# Fitting a nanobody to a ParB/Sulfiredoxin domain-containing protein

How can a binder cover a surface that mixes oily side chains, aromatic rings and charged groups? Burying nonpolar atoms usually helps, but polar groups taken out of water need new partners. A largely helical site on a ParB/Sulfiredoxin domain-containing protein from Chryseobacterium poses this problem for a nanobody (VHH).

Target sequence: MKKTSSIFKKNPEKHDYPAAKDYLELIYDEQKTAGIIKKLTEATTIYKKCKDVFRASELPLLPRENKYVQEDLQKIKKEIKISPILLVRGNNKLIIADGYHRMCASYHLNEDLELPCRLV

Starting nanobody: QVQLVESGGGLVQAGGSLRLSCAASGANANLKVMTWFRQAPGKEREFVAAVGRNPSRKTYLPSVKGRFTISRDNAKNTVYLQMSSLKPEDTAVYYCGGAKVLAGLHEGNFEYWGQGTQVTVSS

Folding the sequences together gives this model.
């Protein structure tokens, strides 16, 4: 069974933050979103189990056959590391600002897999 | 079942404007997020813009920001894309998309799609 360090990069990539920003702008105004992104860039990486993040986010598990889940599964199979998950505390649930398909791929490998995350 | 129907496409000269519309109908047509994607010949579908249930919550592909405006009328279950300062590079089939769950802006996060409307920008 593959370990977290063989699957994930240690830190998010620069392009992960614009993707998270675009998504968060559907939830918060521009000023609050900018503040959240800044905090995510400054946060330390922590580790959370796949199943716990899914439970807290209340998002469905996408099937293996989903095109983007498959792309992430193929990266993992080829030992191409994927980015950590970006998380934001919402009012009633955890918001996955970036990495939903990567989480789904990880869950299909092992629901107890520790995901590197930044949480603000 | 939600059905999305686009309209407003056509042929326009560079520098011109078009307004696309997308009406949502059917049960649960009040979607959490509505979006526009586009697909040029030989290319993959590309995100253009999205708007949440709160119409002031919008986001755009950087290359169209300032030229395109997405808007949403929740009472009519309709999303619009006002396109200005059009360039030949904007030529594509434009697709309206929607989702009941806000989980990201990747193509695979949207459950419902329209048939597409052609936009052609001549030089």
């Amino acid at each position: 069974m593959k370990k977290t360090s063989s699957i994930f990069k240690k830190n998010p990539e620069k392009h992960d933050y614009p993707a998270a920003k675009d998504y968060l702008e559907l939830i918060y105004d521009e000023q609050k979103t900018a503040g959240i992104i800044k905090k995510l860039t400054e946060a330390t990486t922590i580790y959370k189990k796949c199943k716990d993040v899914f439970r807290a986010s209340e998002l469905p598990l996408l099937p293996r056959e989903n095109k983007y889940v498959q792309e992430d599964l193929q990266k993992i199979k080829k030992e191409i590391k994927i980015s950590p998950i970006l998380l934001v505390r919402g009012n009633n649930k955890l918001i996955i600002a970036d990495g939903y398909h990567r989480m789904c791929a990880s869950y299909h490998l092992n629901e107890d897999l520790e995901l590197p995350c930044r949480l603000v | 079942q939600v059905q999305l129907v686009e309209s407003g496409g056509g042929l326009v000269q560079a520098g011109g404007s078009l307004r696309l519309s997308c009406a949502a109908s059917g049960a649960n047509a009040n979607l959490k997020v509505m979006t526009w994607f586009r697909q040029a010949p030989g290319k993959e579908r590309e995100f253009v813009a999205a708007v949440g249930r709160n119409p002031s919550r919008k986001t755009y592909l950087p290359s169209v920001k300032g030229r395109f405006t997405i808007s949403r009328d929740n009472a009519k279950n309709t999303v619009y894309l006002q396109m200005s300062s059009l360039k030949p590079e904007d030529t594509a089939v434009y697709y309206c998309g929607g989702a009941k769950v806000l989980a990201g802006l990747h193509e695979g996060n949207f459950e419902y799609w329209g048939q597409g409307t052609q936009v052609t920008v001549s030089s």

Every structure and binding effect described here is predicted by computation, not measured. Residues are numbered sequentially along each chain, not by an antibody scheme. Each candidate makes substitutions in the reference, the best binder so far, and is compared with it.

## 1. V33->L

In the binder's CDR1, V33 only grazes target L26. What does V33->L do?

It is computed to be neutral and is not kept. L33 rests against target L26, and the backbone of binder A103 gains a hydrogen bond to target Y23. However, binder L102 loses its contact with L26, so gains and losses may cancel.

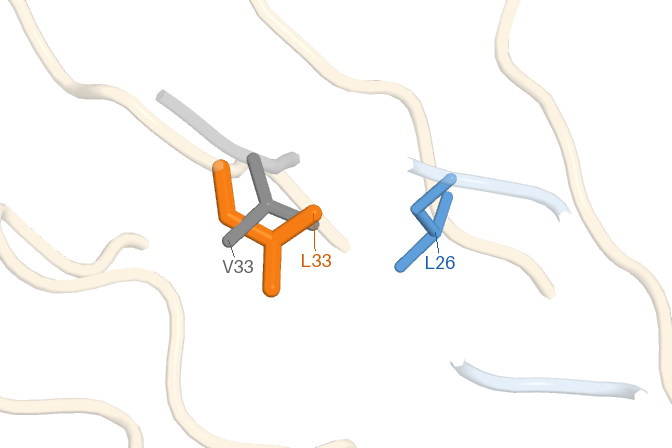
Binder V33->L near target L26, with the old side chain gray, the new one orange and target residues blue. Only one of the repeated predictions is pictured each time, with dashes for its possible hydrogen bonds; the text goes by what most predictions agree on, which may be fewer bonds.

## 2. K32->T + V51->I + R57->Y

Binder K32 in CDR1 lies near the like charge of target K93. In CDR2, V51 brushes target L26, while R57 lies across target L26, I27, Y28 and D29, hydrogen-bonding to the Y28 backbone. How does K32->T + V51->I + R57->Y fare?

The candidate is computed to be unfavorable and is dropped. It has no reliably modelled position on the target, and no single substitution can be blamed.

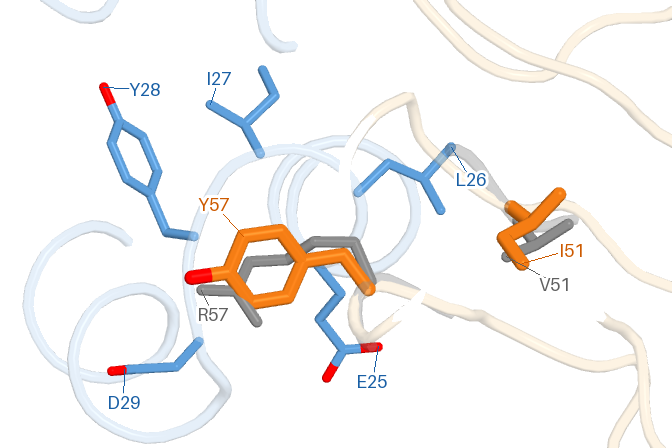
Binder R57->Y and V51->I beside target E25 through D29.

## 3. R57->V

Binder R57 spans target L26 through D29, where a helix gives way to a loop. What follows from R57->V alone?

The effect is computed to be unfavorable, so R57 stays. The modelled complex is uncertain, but valine probably lacks the reach to cover this stretch, and its side chain cannot donate a hydrogen bond.

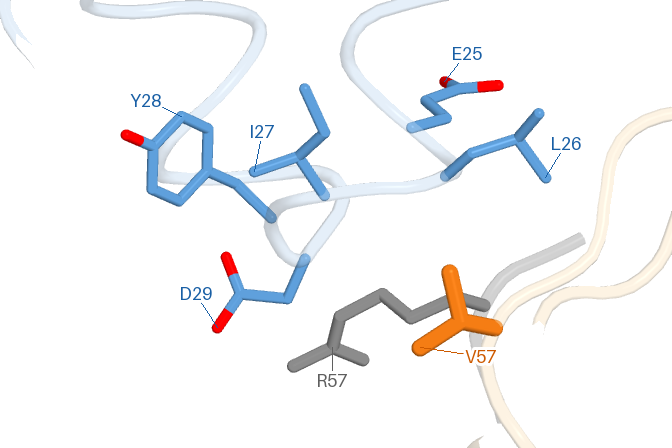
Binder R57->V with target E25 through D29.

## 4. R57->P

The same binder arginine hydrogen-bonds to the backbone of target Y28. What about R57->P?

Proline is computed to be strongly unfavorable and is discarded. No dependable arrangement emerges. Besides removing arginine's reach, proline restricts the backbone and may distort CDR2, which could explain a larger penalty than valine's.

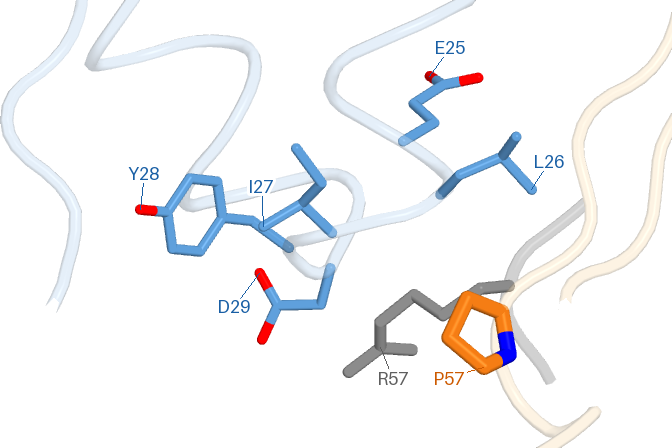
Binder R57->P alongside target E25 through D29.

## 5. G108->R

In the binder's CDR3, G108 makes only faint contact with target N66 and Y68. How does G108->R compare?

It is computed to be unfavorable, and the reference stands. Its contacts cannot be assigned with confidence. A long, positive side chain may suit this spot poorly in size, charge or both.

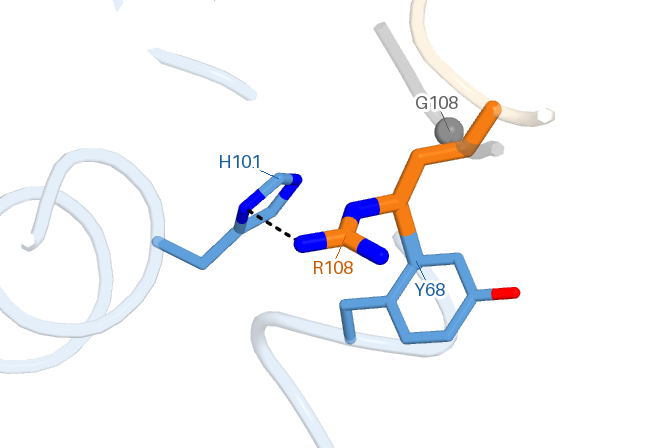
Binder G108->R near target Y68 and H101.

## 6. A103->G + G104->L + L105->S

Within CDR3, binder A103 meets target L59 and Y100, G104 skims target Y23, and L105 rests on target D22, Y23 and L26. What comes of A103->G + G104->L + L105->S?

The combination is computed to be strongly unfavorable and is set aside. The binder's placement is unresolved. Lost nonpolar surface at 103 and 105 could be responsible, as could new bulk at 104.

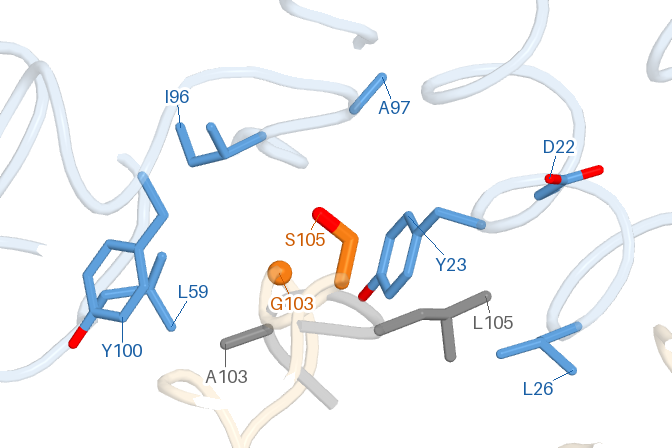
Binder L105->S and A103->G among target residues including Y23, L26, L59 and Y100.

## 7. A50->R

The methyl group of binder A50, in CDR2, sits against target L26. What does A50->R do?

This substitution is computed to be strongly unfavorable, so alanine remains. There is no trustworthy model of the complex, but a large charged group plausibly fits badly so close to a leucine.

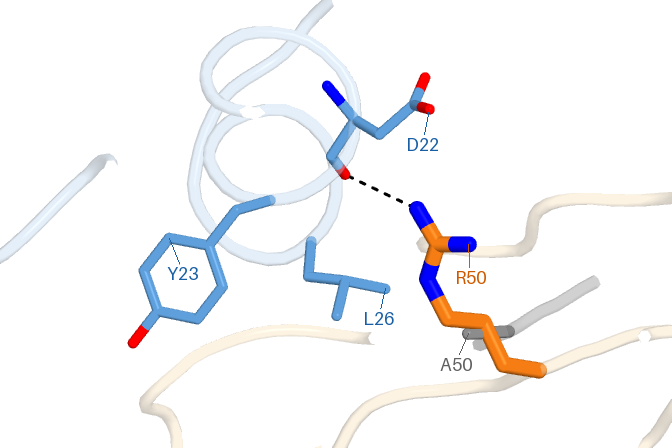
Binder A50->R beside target D22, Y23 and L26.

## 8. G52->A + A103->I + E107->D

Binder G52 in CDR2 grazes target L26. In CDR3, A103 touches target L59 and Y100, while E107 leans on target Y68 and hydrogen-bonds to it. How does G52->A + A103->I + E107->D fare?

It is computed to be strongly favorable and becomes the reference. A52 still only grazes target L26, I103 contacts target P60 and Y100, and D107 keeps the hydrogen bond to Y68. Isoleucine may fill a nonpolar patch better, and aspartate may hold its bond with less flexibility, but their contributions cannot be separated from each other or from alanine's.

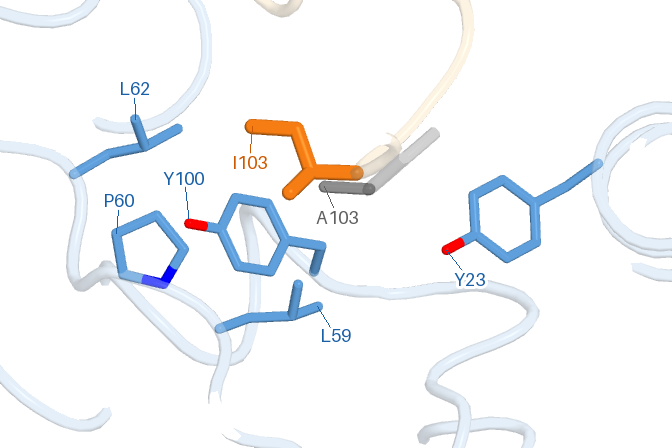
Binder A103->I with target Y23, L59, P60, L62 and Y100.

## 9. K58->T

Binder K58, in CDR2, has only glancing contact with target E25 and L26. What is the effect of K58->T?

The change is computed to be neutral, leaving the reference in place. T58 is just as peripheral, which probably explains the result. Binder R57 loses its hydrogen bond to the target Y28 backbone, suggesting that arginine's value goes beyond that bond.

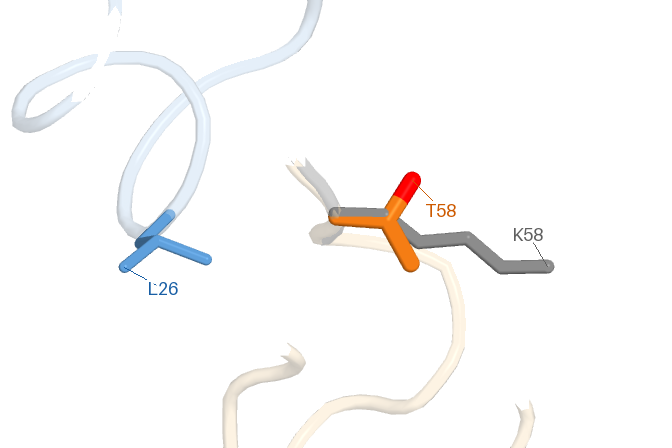
Binder K58->T near target L26.

## 10. G108->D

Binder G108 offers no side chain to target N66 and Y68, which it scarcely reaches. What happens with G108->D?

Aspartate is computed to be favorable and is carried forward. D108 hydrogen-bonds to target N66 and H101 and nestles against target Y68 and H101. A short carboxylate seems well placed to accept bonds from the amide and imidazole.

That gain apparently outweighs losing the salt bridge from binder K65 to target E30 and the hydrogen bond from binder N109 to target H101. Meanwhile, binder T59 shifts its hydrogen bond from the side chain of target D22 to its backbone.

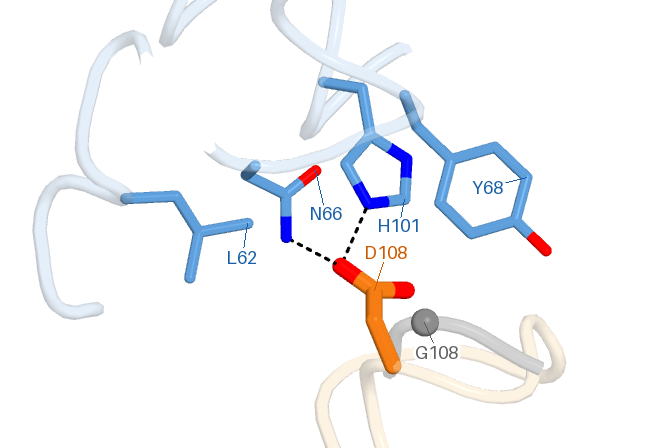
Binder G108->D among target L62, N66, Y68 and H101.

## 11. V33->P + R57->G + D107->G

Binder V33 brushes target L26, R57 covers target L26 through D29, and D107 touches and hydrogen-bonds to target Y68. What results from V33->P + R57->G + D107->G?

The set is computed to be strongly unfavorable and is not adopted. No clear binding geometry appears. The glycines remove side chains engaged in separate parts of the site, a likely cost, though proline may also disturb CDR1.

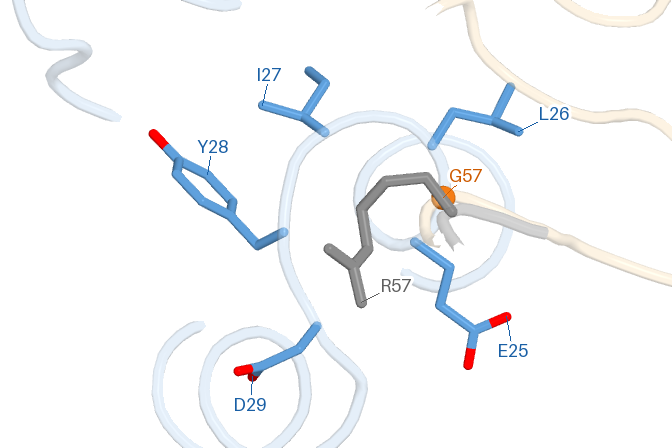
Binder R57->G beside target E25 through D29.

## 12. A50->G + L102->I + I103->L

Binder A50 touches target L26. In CDR3, L102 contacts target Y23, L26 and I27, its backbone hydrogen-bonding to Y23, while I103 now meets target L59, P60 and Y100. How does A50->G + L102->I + I103->L compare?

Together they are computed to be neutral, and none is kept. G50 hardly reaches target L26, I102 loses target I27 but retains the hydrogen bond, and L103 loses target P60. Exchanging similar hydrophobic residues seems to preserve enough of the fit.

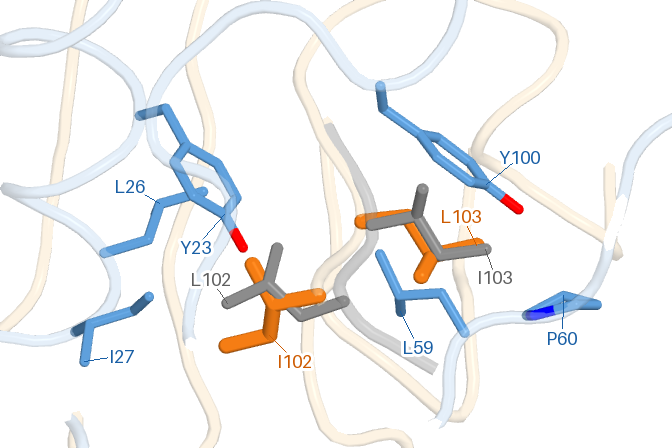
Binder I103->L and L102->I with target Y23, L26, I27, L59, P60 and Y100.

## 13. K58->T + V101->L + H106->Y

Binder K58 skims target E25 and L26. In CDR3, binder V101 grazes target L59, and H106 lies against target Y68 and H101. What does K58->T + V101->L + H106->Y bring?

This candidate is computed to be favorable and takes over as the reference. T58 remains marginal, binder L101 has no persistent target contact, and Y106 keeps histidine's partners. The larger ring may cover them better, but the contacts do not establish a cause. K58->T was neutral on an earlier reference, and the other substitutions are not tested separately.

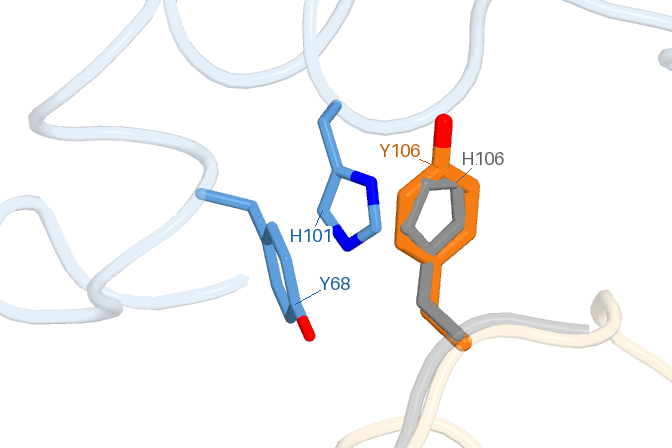
Binder H106->Y beside target Y68 and H101.

## 14. D108->H

Binder D108 hydrogen-bonds to target N66 and H101 and touches target Y68 and H101. What follows from D108->H?

Histidine is computed to be strongly unfavorable, so aspartate stays. H108 keeps the Y68 contact and the H101 bond, but loses the N66 bond and its close fit against H101. Elsewhere, binder A52 and L105 gain contact with target L26, and binder L101 with target P60. Binder T59 loses its bond to target D22, I103 leaves target L59, and L105 leaves target Y23. The bulkier, largely uncharged ring probably shifts the interface while replacing the carboxylate poorly.

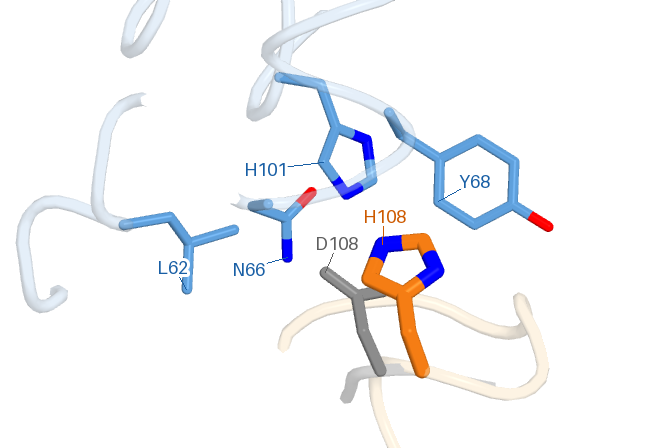
Binder D108->H with target L62, N66, Y68 and H101.

## 15. V51->F + T59->N + L102->P

Binder V51 brushes target L26. Binder T59, also in CDR2, contacts target D22 and L26 and hydrogen-bonds to target E25 and the D22 backbone. Binder L102 rests on target Y23 and L26, with its backbone bonded to Y23. How does V51->F + T59->N + L102->P fare?

It is computed to be strongly unfavorable and is dropped. F51 makes no lasting target contact. N59 and P102 retain the hydrogen bonds, but both lose target L26, and P102 no longer lies against Y23. Binder L105 gains target L26, while I103 loses target P60. Hydrogen bonds alone seem insufficient without the surrounding nonpolar fit, although strain within the binder could contribute.

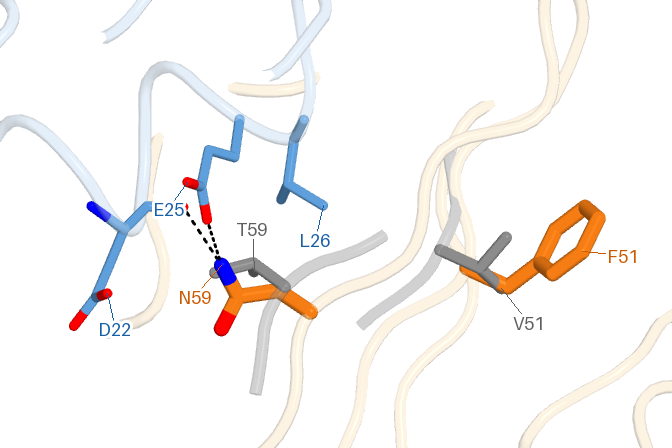
Binder T59->N and V51->F near target D22, E25 and L26.

## 16. V33->L + V51->W + G104->F

Binder V33 and V51 lightly touch target L26, as G104 does target Y23. What comes of V33->L + V51->W + G104->F?

The result is computed to be strongly unfavorable, and the reference holds. The binder cannot be placed reliably. Since V33->L alone was neutral earlier, crowding by one or both aromatic rings is the likelier cause.

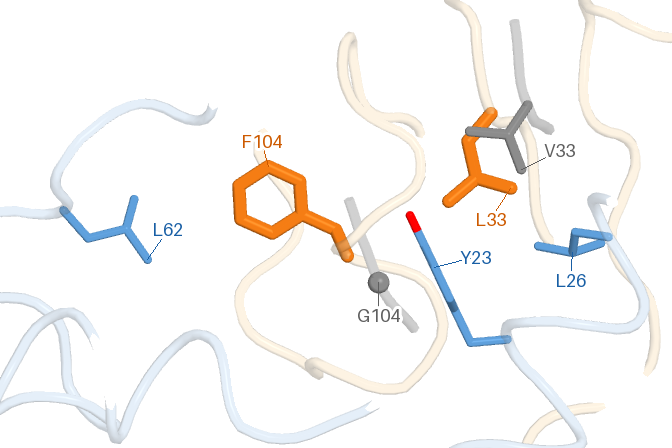
Binder G104->F and V33->L with target Y23, L26 and L62.

## 17. D108->P

Binder D108 links target N66 and H101 through hydrogen bonds, next to target Y68. What does D108->P do?

The substitution is computed to be strongly unfavorable and is not retained. P108 touches target Y68 but forms neither bond, and binder D107 no longer rests against that ring. Lost polar partners probably explain the penalty, perhaps with added loop strain.

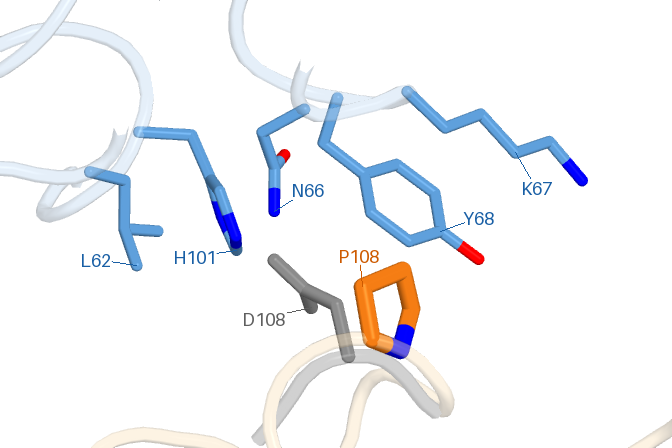
Binder D108->P among target L62, N66, K67, Y68 and H101.

## 18. D107->Y

Binder D107 sits against target Y68 and hydrogen-bonds to it. How does D107->Y compare?

Tyrosine is computed to be unfavorable, so D107 remains. Y107 only grazes target Y68, and the bond is gone. Both glutamate and aspartate make that bond, suggesting that the target's hydroxyl is better served by a carboxylate than by another ring.

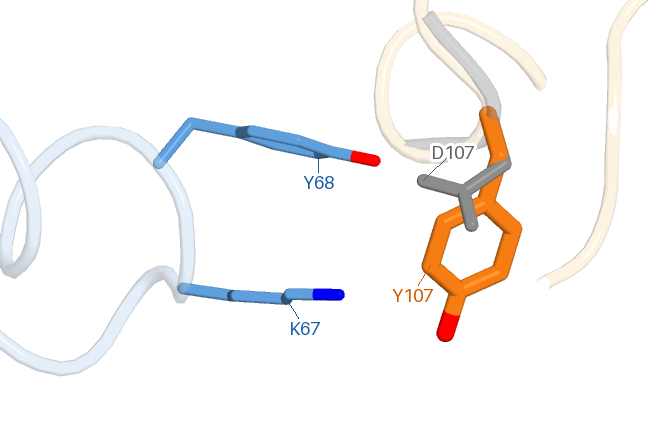
Binder D107->Y beside target K67 and Y68.

## What this target wants from a binder

Candidate 13 is the best overall, carrying G52->A + K58->T + V101->L + A103->I + H106->Y + E107->D + G108->D. Relative to the start it is computed to be strongly favorable, and its interface is predicted with confidence.

Final nanobody: QVQLVESGGGLVQAGGSLRLSCAASGANANLKVMTWFRQAPGKEREFVAAVARNPSRTTYLPSVKGRFTISRDNAKNTVYLQMSSLKPEDTAVYYCGGAKLLIGLYDDNFEYWGQGTQVTVSS

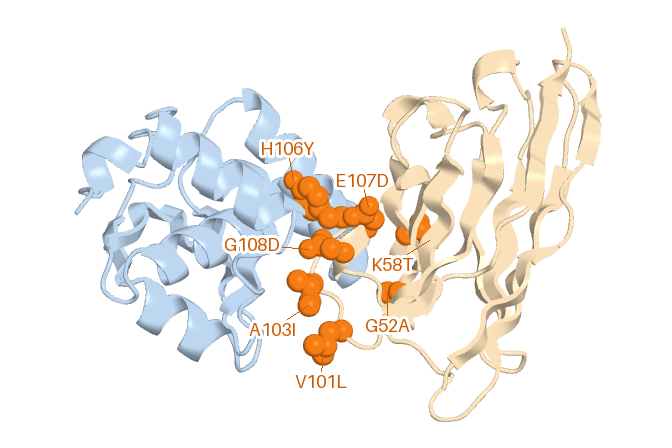
The final complex, with the target pale blue, the binder pale orange and side chains that differ from the start as orange spheres.

The predictions favor nonpolar coverage around target Y23 and L26, supplied by a small A50 and the aliphatic L102 and L105 of the binder. Binder I103 covers target L59, P60 and Y100. Exchanging leucine and isoleucine at 102 and 103 appears tolerated in the one combination tried.

In CDR2, they favor a long arginine at 57, lying along target L26 through D29. The best design also retains binder T59, which combines contact with target L26 and hydrogen bonds to target D22 and E25.

Around target N66, Y68 and H101, the favored binder presents an aromatic residue at 106 and short acidic residues at 107 and 108. Single substitutions give the clearest support for R57, D107 and especially D108, whereas I103 and Y106 are supported only as members of groups.

The predictions argue against arginine at binder positions 50 and 108, proline at 57 and 108, and giving up either CDR3 aspartate. More tentatively, since the evidence comes from combinations, they disfavor large residues at 51 and 104, proline at 102 and serine at 105.